Engineer: The target is a DDE-type integrase/transposase/recombinase from Paenibacillus, possibly just one domain of it: MDQKFKVNEPNKVWVADITYIRCTERRLYLASIMDLCTREIVGWRLGERMTTELVLGALDDAYAAKKPKRKVLHHSDRGSQYASDEYRKRLKTLR

The starting binder is a nanobody: QVQLQESGGGLVQAGGSLRLSCAASGNIFRNSIMGWYRQAPGKEREFVAAISSSGNARYADSVKGRFTISRDNAKNTVYLQMNSLKPEDTAVYYCASLNRNYWGQGTQVTVSS

Where does it sit, numbering sequentially along each chain?

Analyst: All structures and outcomes here are computed predictions, with nothing measured experimentally. The binder's Ile33, Ala50, Ser52 and Arg58 gather around the target's Trp44. Its CDR1 reaches the target's Arg39 and Glu40, while framework and CDR3 residues meet the target loop from Arg22 to Arg26.

Engineer: The first trial puts asparagine in place of Ser53 in CDR2. What happens?

Analyst: The serine only grazes the target's Glu40 and Ile41. Predicted affinity is essentially unchanged. Asparagine rests against Glu40 to no evident benefit, so the starting design remains the incumbent, the best so far.

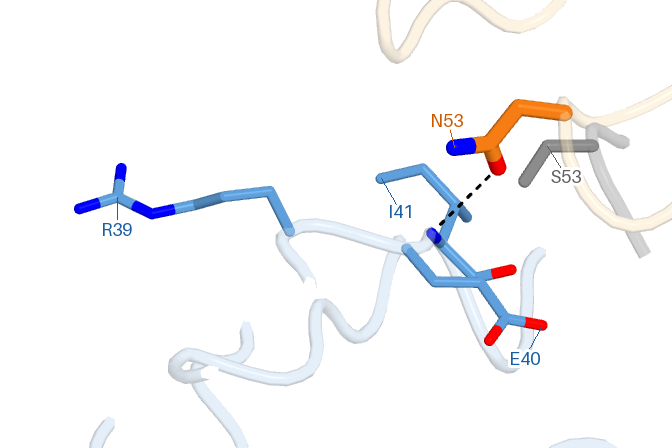
Asparagine in place of Ser53 near the target's Arg39, Glu40 and Ile41, with the old side chain gray, the new one orange and target residues blue. Dashes in these pictures mark polar contacts in a single prediction; a bond that most other predictions lack is treated as absent in the text.

Engineer: What about aspartate in place of Ile33, isoleucine in place of Ala50, threonine in place of Arg58 and valine in place of Leu98?

Analyst: The first three all touch the target's Trp44. Ile33 also meets its Leu30 and Ile41, Arg58 forms a salt bridge with its Asp61, and Leu98 touches its Leu46. Predicted affinity decreases sharply, and no reliable pose emerges. Burying aspartate among hydrophobic residues is a plausible cause, though no change is tested alone.

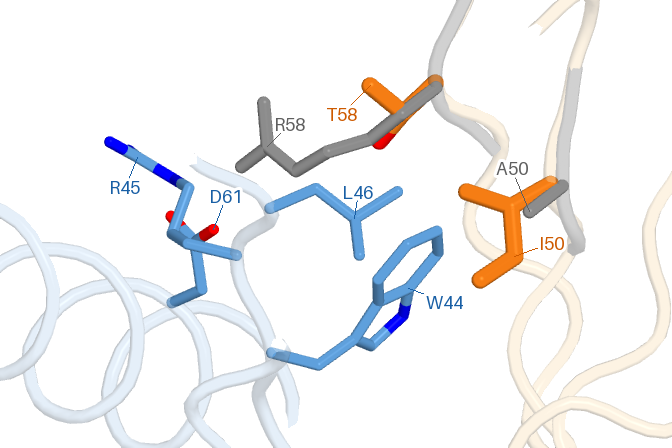
Threonine in place of Arg58 and isoleucine in place of Ala50, overlaid on the earlier pose near the target's Trp44 and Asp61.

Engineer: And tyrosine in place of Leu98, alone?

Analyst: This CDR3 leucine lies against the target's Leu46. Predicted affinity increases, making this the incumbent. Tyrosine contacts the target's Ile21 and Cys23 instead, and the binder's Arg45 gains hydrogen bonds to the target's Glu25, though the binder's Asn31 loses one. The ring probably seats the binder better against that loop.

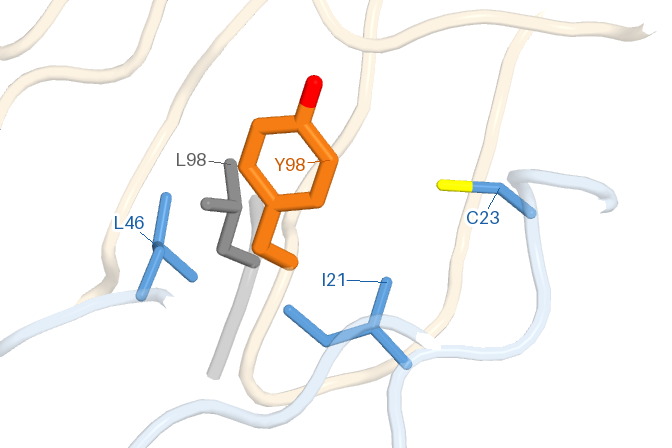
Tyrosine in place of Leu98, with the target's Ile21, Cys23 and Leu46.

Engineer: Nearby, how does tryptophan do in place of Ala96?

Analyst: Alanine just brushes the target's Cys23. There is a large decrease in predicted affinity. Tryptophan reaches the target's Ile21, but the pose shifts and the binder's Arg45 loses the target's Glu25. The ring seems too bulky, and alanine stays.

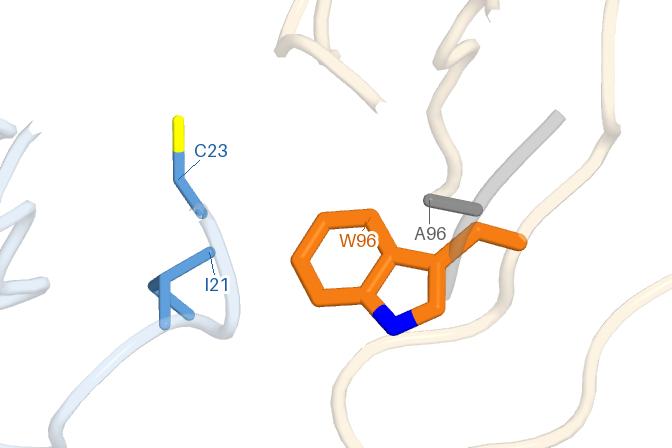
Tryptophan in place of Ala96, beside the target's Ile21 and Cys23.

Engineer: Suppose histidine goes in place of Asn31, and lysine in place of both Ala50 and Arg58?

Analyst: Asn31 touches the target's Arg39, the other two touch its Trp44, and Arg58 pairs with its Asp61. Predicted affinity decreases steeply, with no trustworthy pose. A long, charged residue may not fit where Ala50 sits, but the changes cannot be separated.

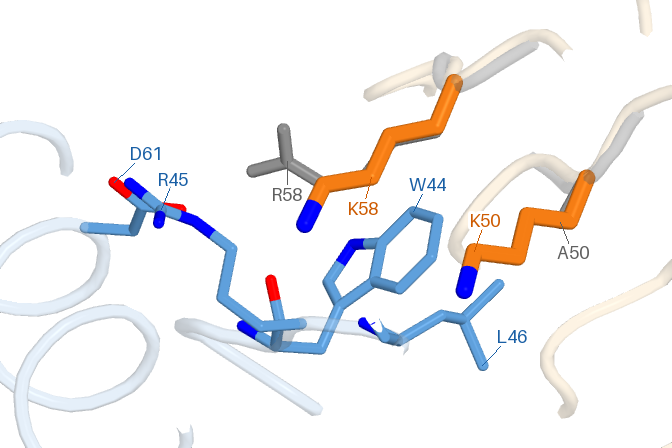
Lysine in place of Arg58 and Ala50, overlaid on the earlier pose near the target's Trp44 and Asp61.

Engineer: Next come glycine in place of Asn31, aspartate in place of Asn56 and glutamine in place of Asn101.

Analyst: Asn31 leans on the target's Arg39, Asn56 hydrogen-bonds to its Trp44, and Asn101 bonds to its backbone at Tyr20 and Arg22. Predicted affinity increases, and all three carry forward. Gly31 makes a backbone-to-backbone hydrogen bond with the target's Ile41, and the binder's Ser53 gains a bond to the target's Glu40. Gln101 keeps its predecessor's bonds, while Asp56 only skims the target's Trp44. Glycine may let CDR1 approach more closely, though its effect is not isolated.

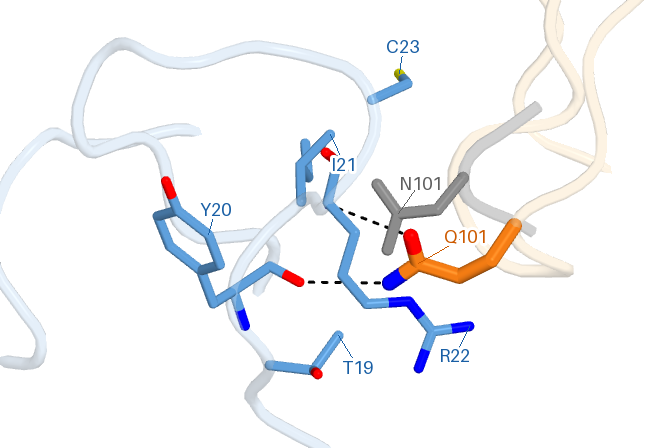
Glutamine in place of Asn101, along the target's Thr19 to Cys23.

Engineer: What of tyrosine in place of the binder's Ser32, with arginine in place of Ser54?

Analyst: Neither serine holds a steady target contact. The pair increases predicted affinity and joins the incumbent. Tyr32 lies on the target's Met34, while Arg54 hydrogen-bonds to the target's Val42 backbone and touches its Ala65. The binder's Asn99 also gains a bond to the target's Ser32. Longer side chains apparently reach unused surface, and either or both could be responsible.

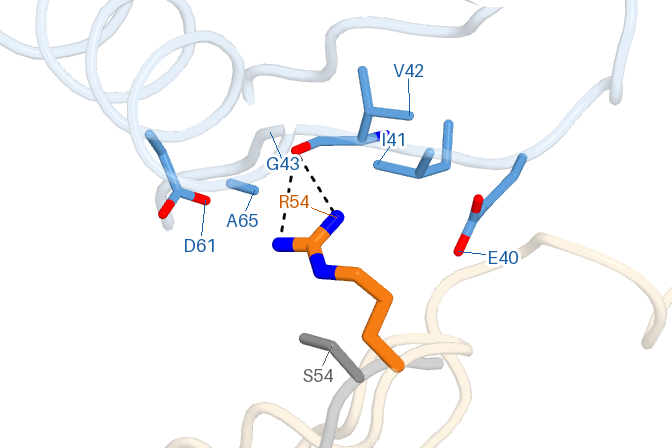
Arginine in place of Ser54, with the target's Val42, Asp61 and Ala65.

Engineer: Now take phenylalanine in place of Tyr32, valine in place of Ile33, asparagine in place of Ser53 and tryptophan in place of Gln101.

Analyst: Tyr32 touches the target's Met34, Ile33 spans its Leu30, Ile41 and Trp44, Ser53 bonds to its Glu40, and Gln101 meets its Thr19 and Arg22. The decrease in predicted affinity is large. Phe32 finds no steady partner, Val33 keeps only Trp44, Asn53 loses the bond, and Trp101 moves to the target's Tyr20. These losses probably add up.

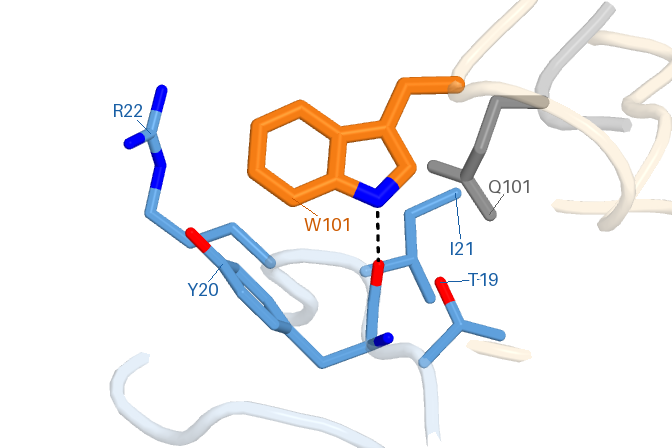
Tryptophan in place of Gln101, along the target's Thr19 to Arg22.

Engineer: How about asparagine in place of both Gly31 and Asp56, glutamine in place of Gly55 and threonine in place of Asn99?

Analyst: Gly31 bonds to the target's Ile41 backbone, and Asn99 to its Ser32. Asp56 sits near the target's like-charged Asp61, and Gly55 has no stable contact. Predicted affinity decreases. Asn56 bonds to the target's Trp44 again and Gln55 stays free, but the bonds at binder positions 31 and 99 vanish, which may outweigh the gain.

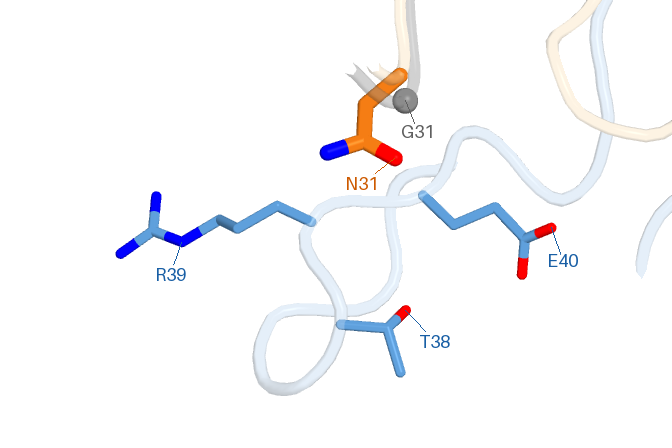
Asparagine in place of Gly31, near the target's Thr38, Arg39 and Glu40.

Engineer: And valine in place of Tyr32, plus methionine in place of Tyr98?

Analyst: Tyr32 covers the target's Met34, and Tyr98 its Ile21 and Cys23. Without them, predicted affinity decreases greatly. Val32 has no lasting contact, and Met98 turns to the target's Leu46, as leucine does. That fits a preference for a ring at 98, although both changes may contribute.

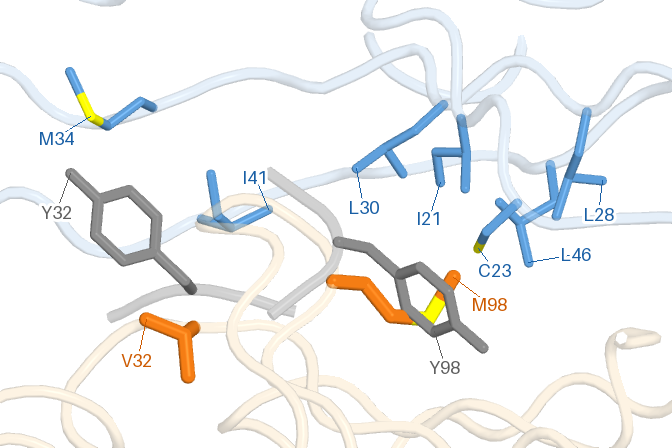
Methionine in place of Tyr98 and valine in place of Tyr32, with the target's Ile21, Cys23, Met34 and Leu46.

Engineer: What does lysine do in place of Arg30?

Analyst: This CDR1 arginine only brushes the target's Arg39. Predicted affinity holds about level, and the incumbent stands. Lysine is equally peripheral. The binder's Tyr32 loses the target's Met34, suggesting that this contact is dispensable.

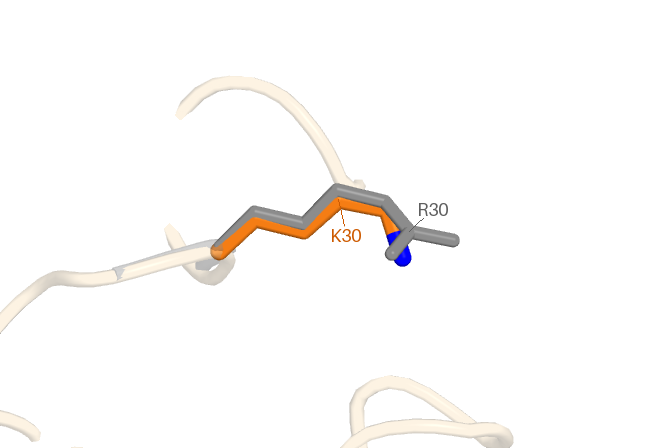
Lysine in place of Arg30, with no target residue near enough to draw.

Engineer: Consider isoleucine in place of Arg30, threonine in place of both Ile33 and Ser53, and asparagine in place of Tyr98.

Analyst: Arg30 is marginal, Ser53 bonds to the target's Glu40, and Ile33 and Tyr98 fill the hydrophobic patches around the target's Trp44 and Ile21. Predicted affinity decreases heavily, leaving no dependable pose. Making both hydrophobic anchors smaller and more polar is the likeliest explanation.

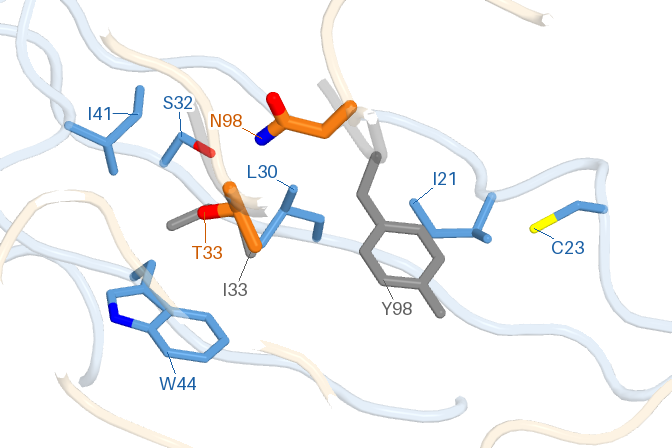
Asparagine in place of Tyr98 and threonine in place of Ile33, overlaid on the earlier pose near the target's Ile21, Cys23, Ile41 and Trp44.

Engineer: What about tyrosine in place of Gly31 and tryptophan in place of Tyr32?

Analyst: Gly31 pairs with the target's Ile41 backbone, and Tyr32 meets its Met34. A large decrease in predicted affinity follows. Tyr31 rests on the target's Arg39 and Glu40 without the backbone bond, and Trp32 makes no steady contact. The bulk may hold CDR1 away.

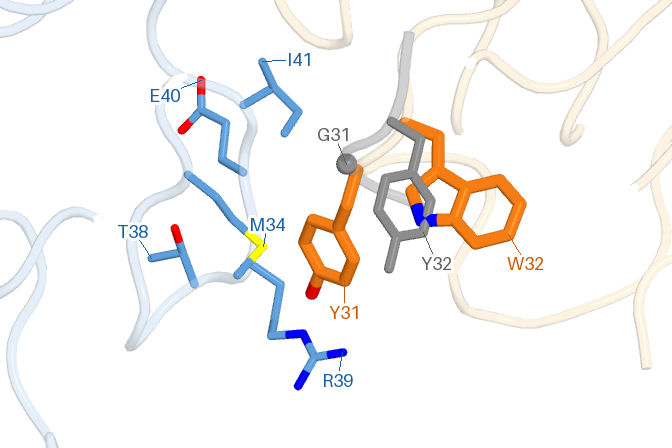
Tyrosine in place of Gly31 and tryptophan in place of Tyr32, with the target's Met34, Arg39, Glu40 and Ile41.

Engineer: Then asparagine in place of both Gly31 and Gln101, lysine in place of Arg58 and threonine in place of Asn99?

Analyst: Gly31 and Asn99 bond to the target's Ile41 and Ser32, Arg58 lies on its Trp44, and Gln101 bonds to its Arg22 backbone. Here predicted affinity decreases. Lys58 and Asn101 keep similar contacts, but Asn31 and Thr99 again lose their predecessors' bonds, making that pair the likelier cause.

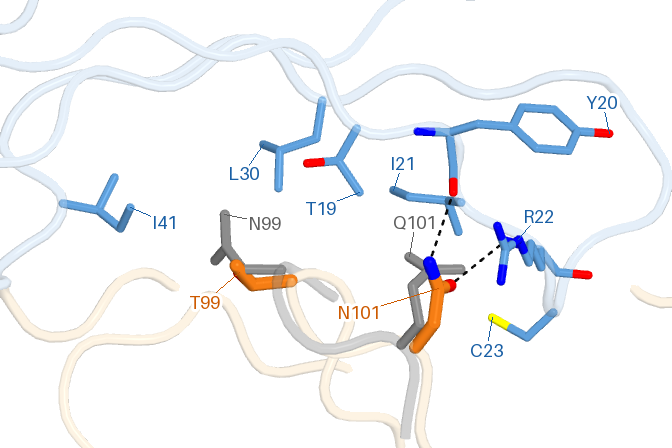
Asparagine in place of Gln101 and threonine in place of Asn99, with the target's Tyr20, Arg22, Leu30 and Ile41.

Engineer: And valine in place of Ile28, lysine in place of both Arg30 and Arg58, and asparagine in place of Gln101?

Analyst: Ile28 and Arg30 have little or no target contact. Arg58 lies on the target's Trp44 near its positive Arg45, and Gln101 meets its Thr19 and Arg22. Predicted affinity increases, giving a new incumbent. Lys58 keeps Trp44 without that close like charge, and Asn101 bonds to the target's backbone at Tyr20 and Arg22. Val28 and Lys30 stay peripheral. These modest differences do not clearly explain the gain.

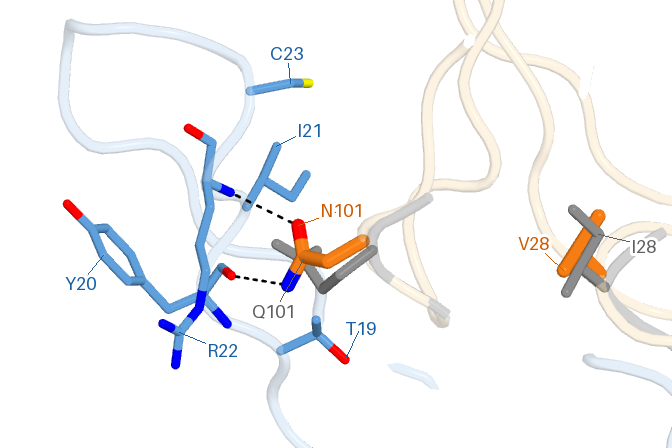
Asparagine in place of Gln101 and valine in place of Ile28, with the target's Thr19 to Cys23.

Engineer: How do lysine in place of Arg54, isoleucine in place of Tyr98, phenylalanine in place of Asn99 and glutamine in place of Asn101 fare?

Analyst: Arg54 bonds to the target's Val42 backbone and now pairs with its Asp61. Tyr98 covers the target's Ile21 and Cys23, Asn99 bonds to its Ser32, and Asn101 to its backbone. Predicted affinity decreases by a wide margin. Lys54 switches to the target's Glu40, near its positive Lys66. Ile98 keeps only Ile21, and Phe99 and Gln101 hardly make contact. Both CDR2 and CDR3 seem to lose their hold.

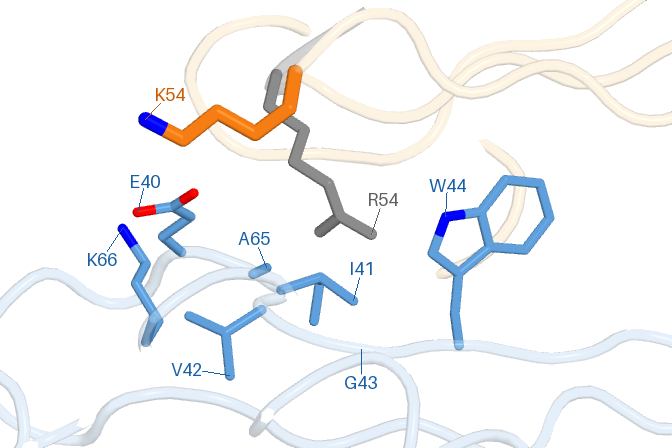
Lysine in place of Arg54, with the target's Glu40, Val42, Ala65 and Lys66.

Engineer: What about tryptophan in place of Arg54, methionine in place of Lys58, leucine in place of Asn99 and glutamate in place of Asn101?

Analyst: Lys58 rests on the target's Trp44, and the other three make the polar bonds just described. Predicted affinity decreases drastically, and no credible pose forms. Disrupting so many bonds together is a plausible reason.

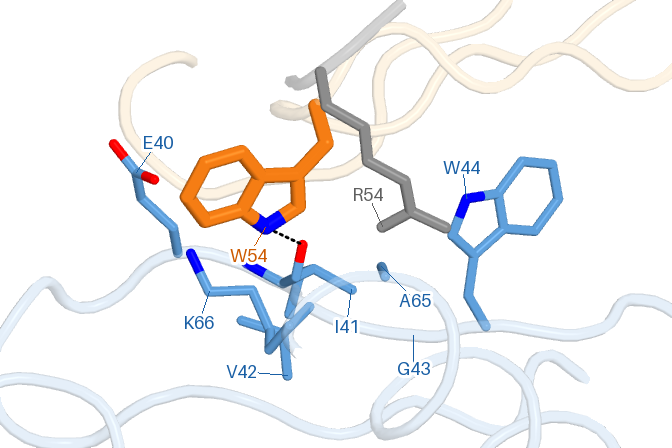
Tryptophan in place of Arg54, overlaid on the earlier pose near the target's Val42, Trp44 and Ala65.

Engineer: Which design comes out best?

Analyst: The incumbent, which carries Val28, Lys30, Gly31, Tyr32, Arg54, Asp56, Lys58 and Tyr98. Its interface is modelled confidently, and its predicted affinity is far above the starting design's.

Its sequence is: QVQLQESGGGLVQAGGSLRLSCAASGNVFKGYIMGWYRQAPGKEREFVAAISSRGDAKYADSVKGRFTISRDNAKNTVYLQMNSLKPEDTAVYYCASYNRNYWGQGTQVTVSS

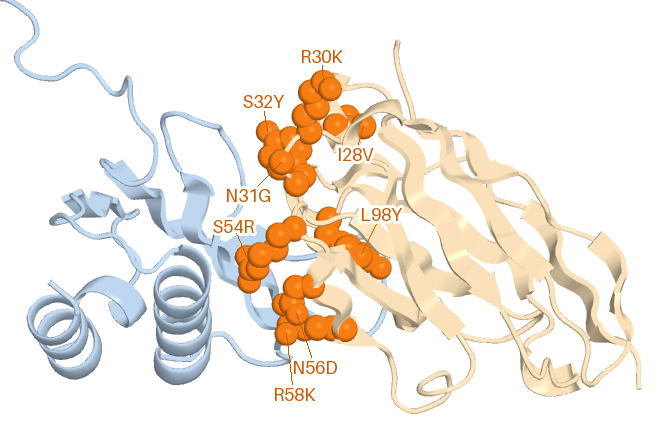
The final complex, with the target pale blue, the binder pale orange and side chains that differ from the start as orange spheres.

Engineer: So what does this target want from a binder?

Analyst: The predictions favor hydrophobic anchors on two patches: Ile33 against the target's Leu30, Ile41 and Trp44, and Tyr98 against its Ile21 and Cys23. Tyr98 is the only gain traced to a single change.

Around these, they favor bonds to exposed target backbone, from Gly31 to Ile41, Arg54 to Val42, and Asn101 to Tyr20 and Arg22. The binder's Arg54 and Arg45 also pair with the target's Asp61 and Glu25, while its Ser53 and Asn99 bond to the target's Glu40 and Ser32. Binder position 30 accepts lysine or arginine, and tyrosine at 32 belongs to the best designs despite its inconstant contact.

The predictions argue against bulk at binder position 96. Less certainly, since those changes come in groups, they disfavor bulk at 31 and 50, smaller or polar residues at 33 and 98, and giving up the hydrogen bonds at 54 and 99.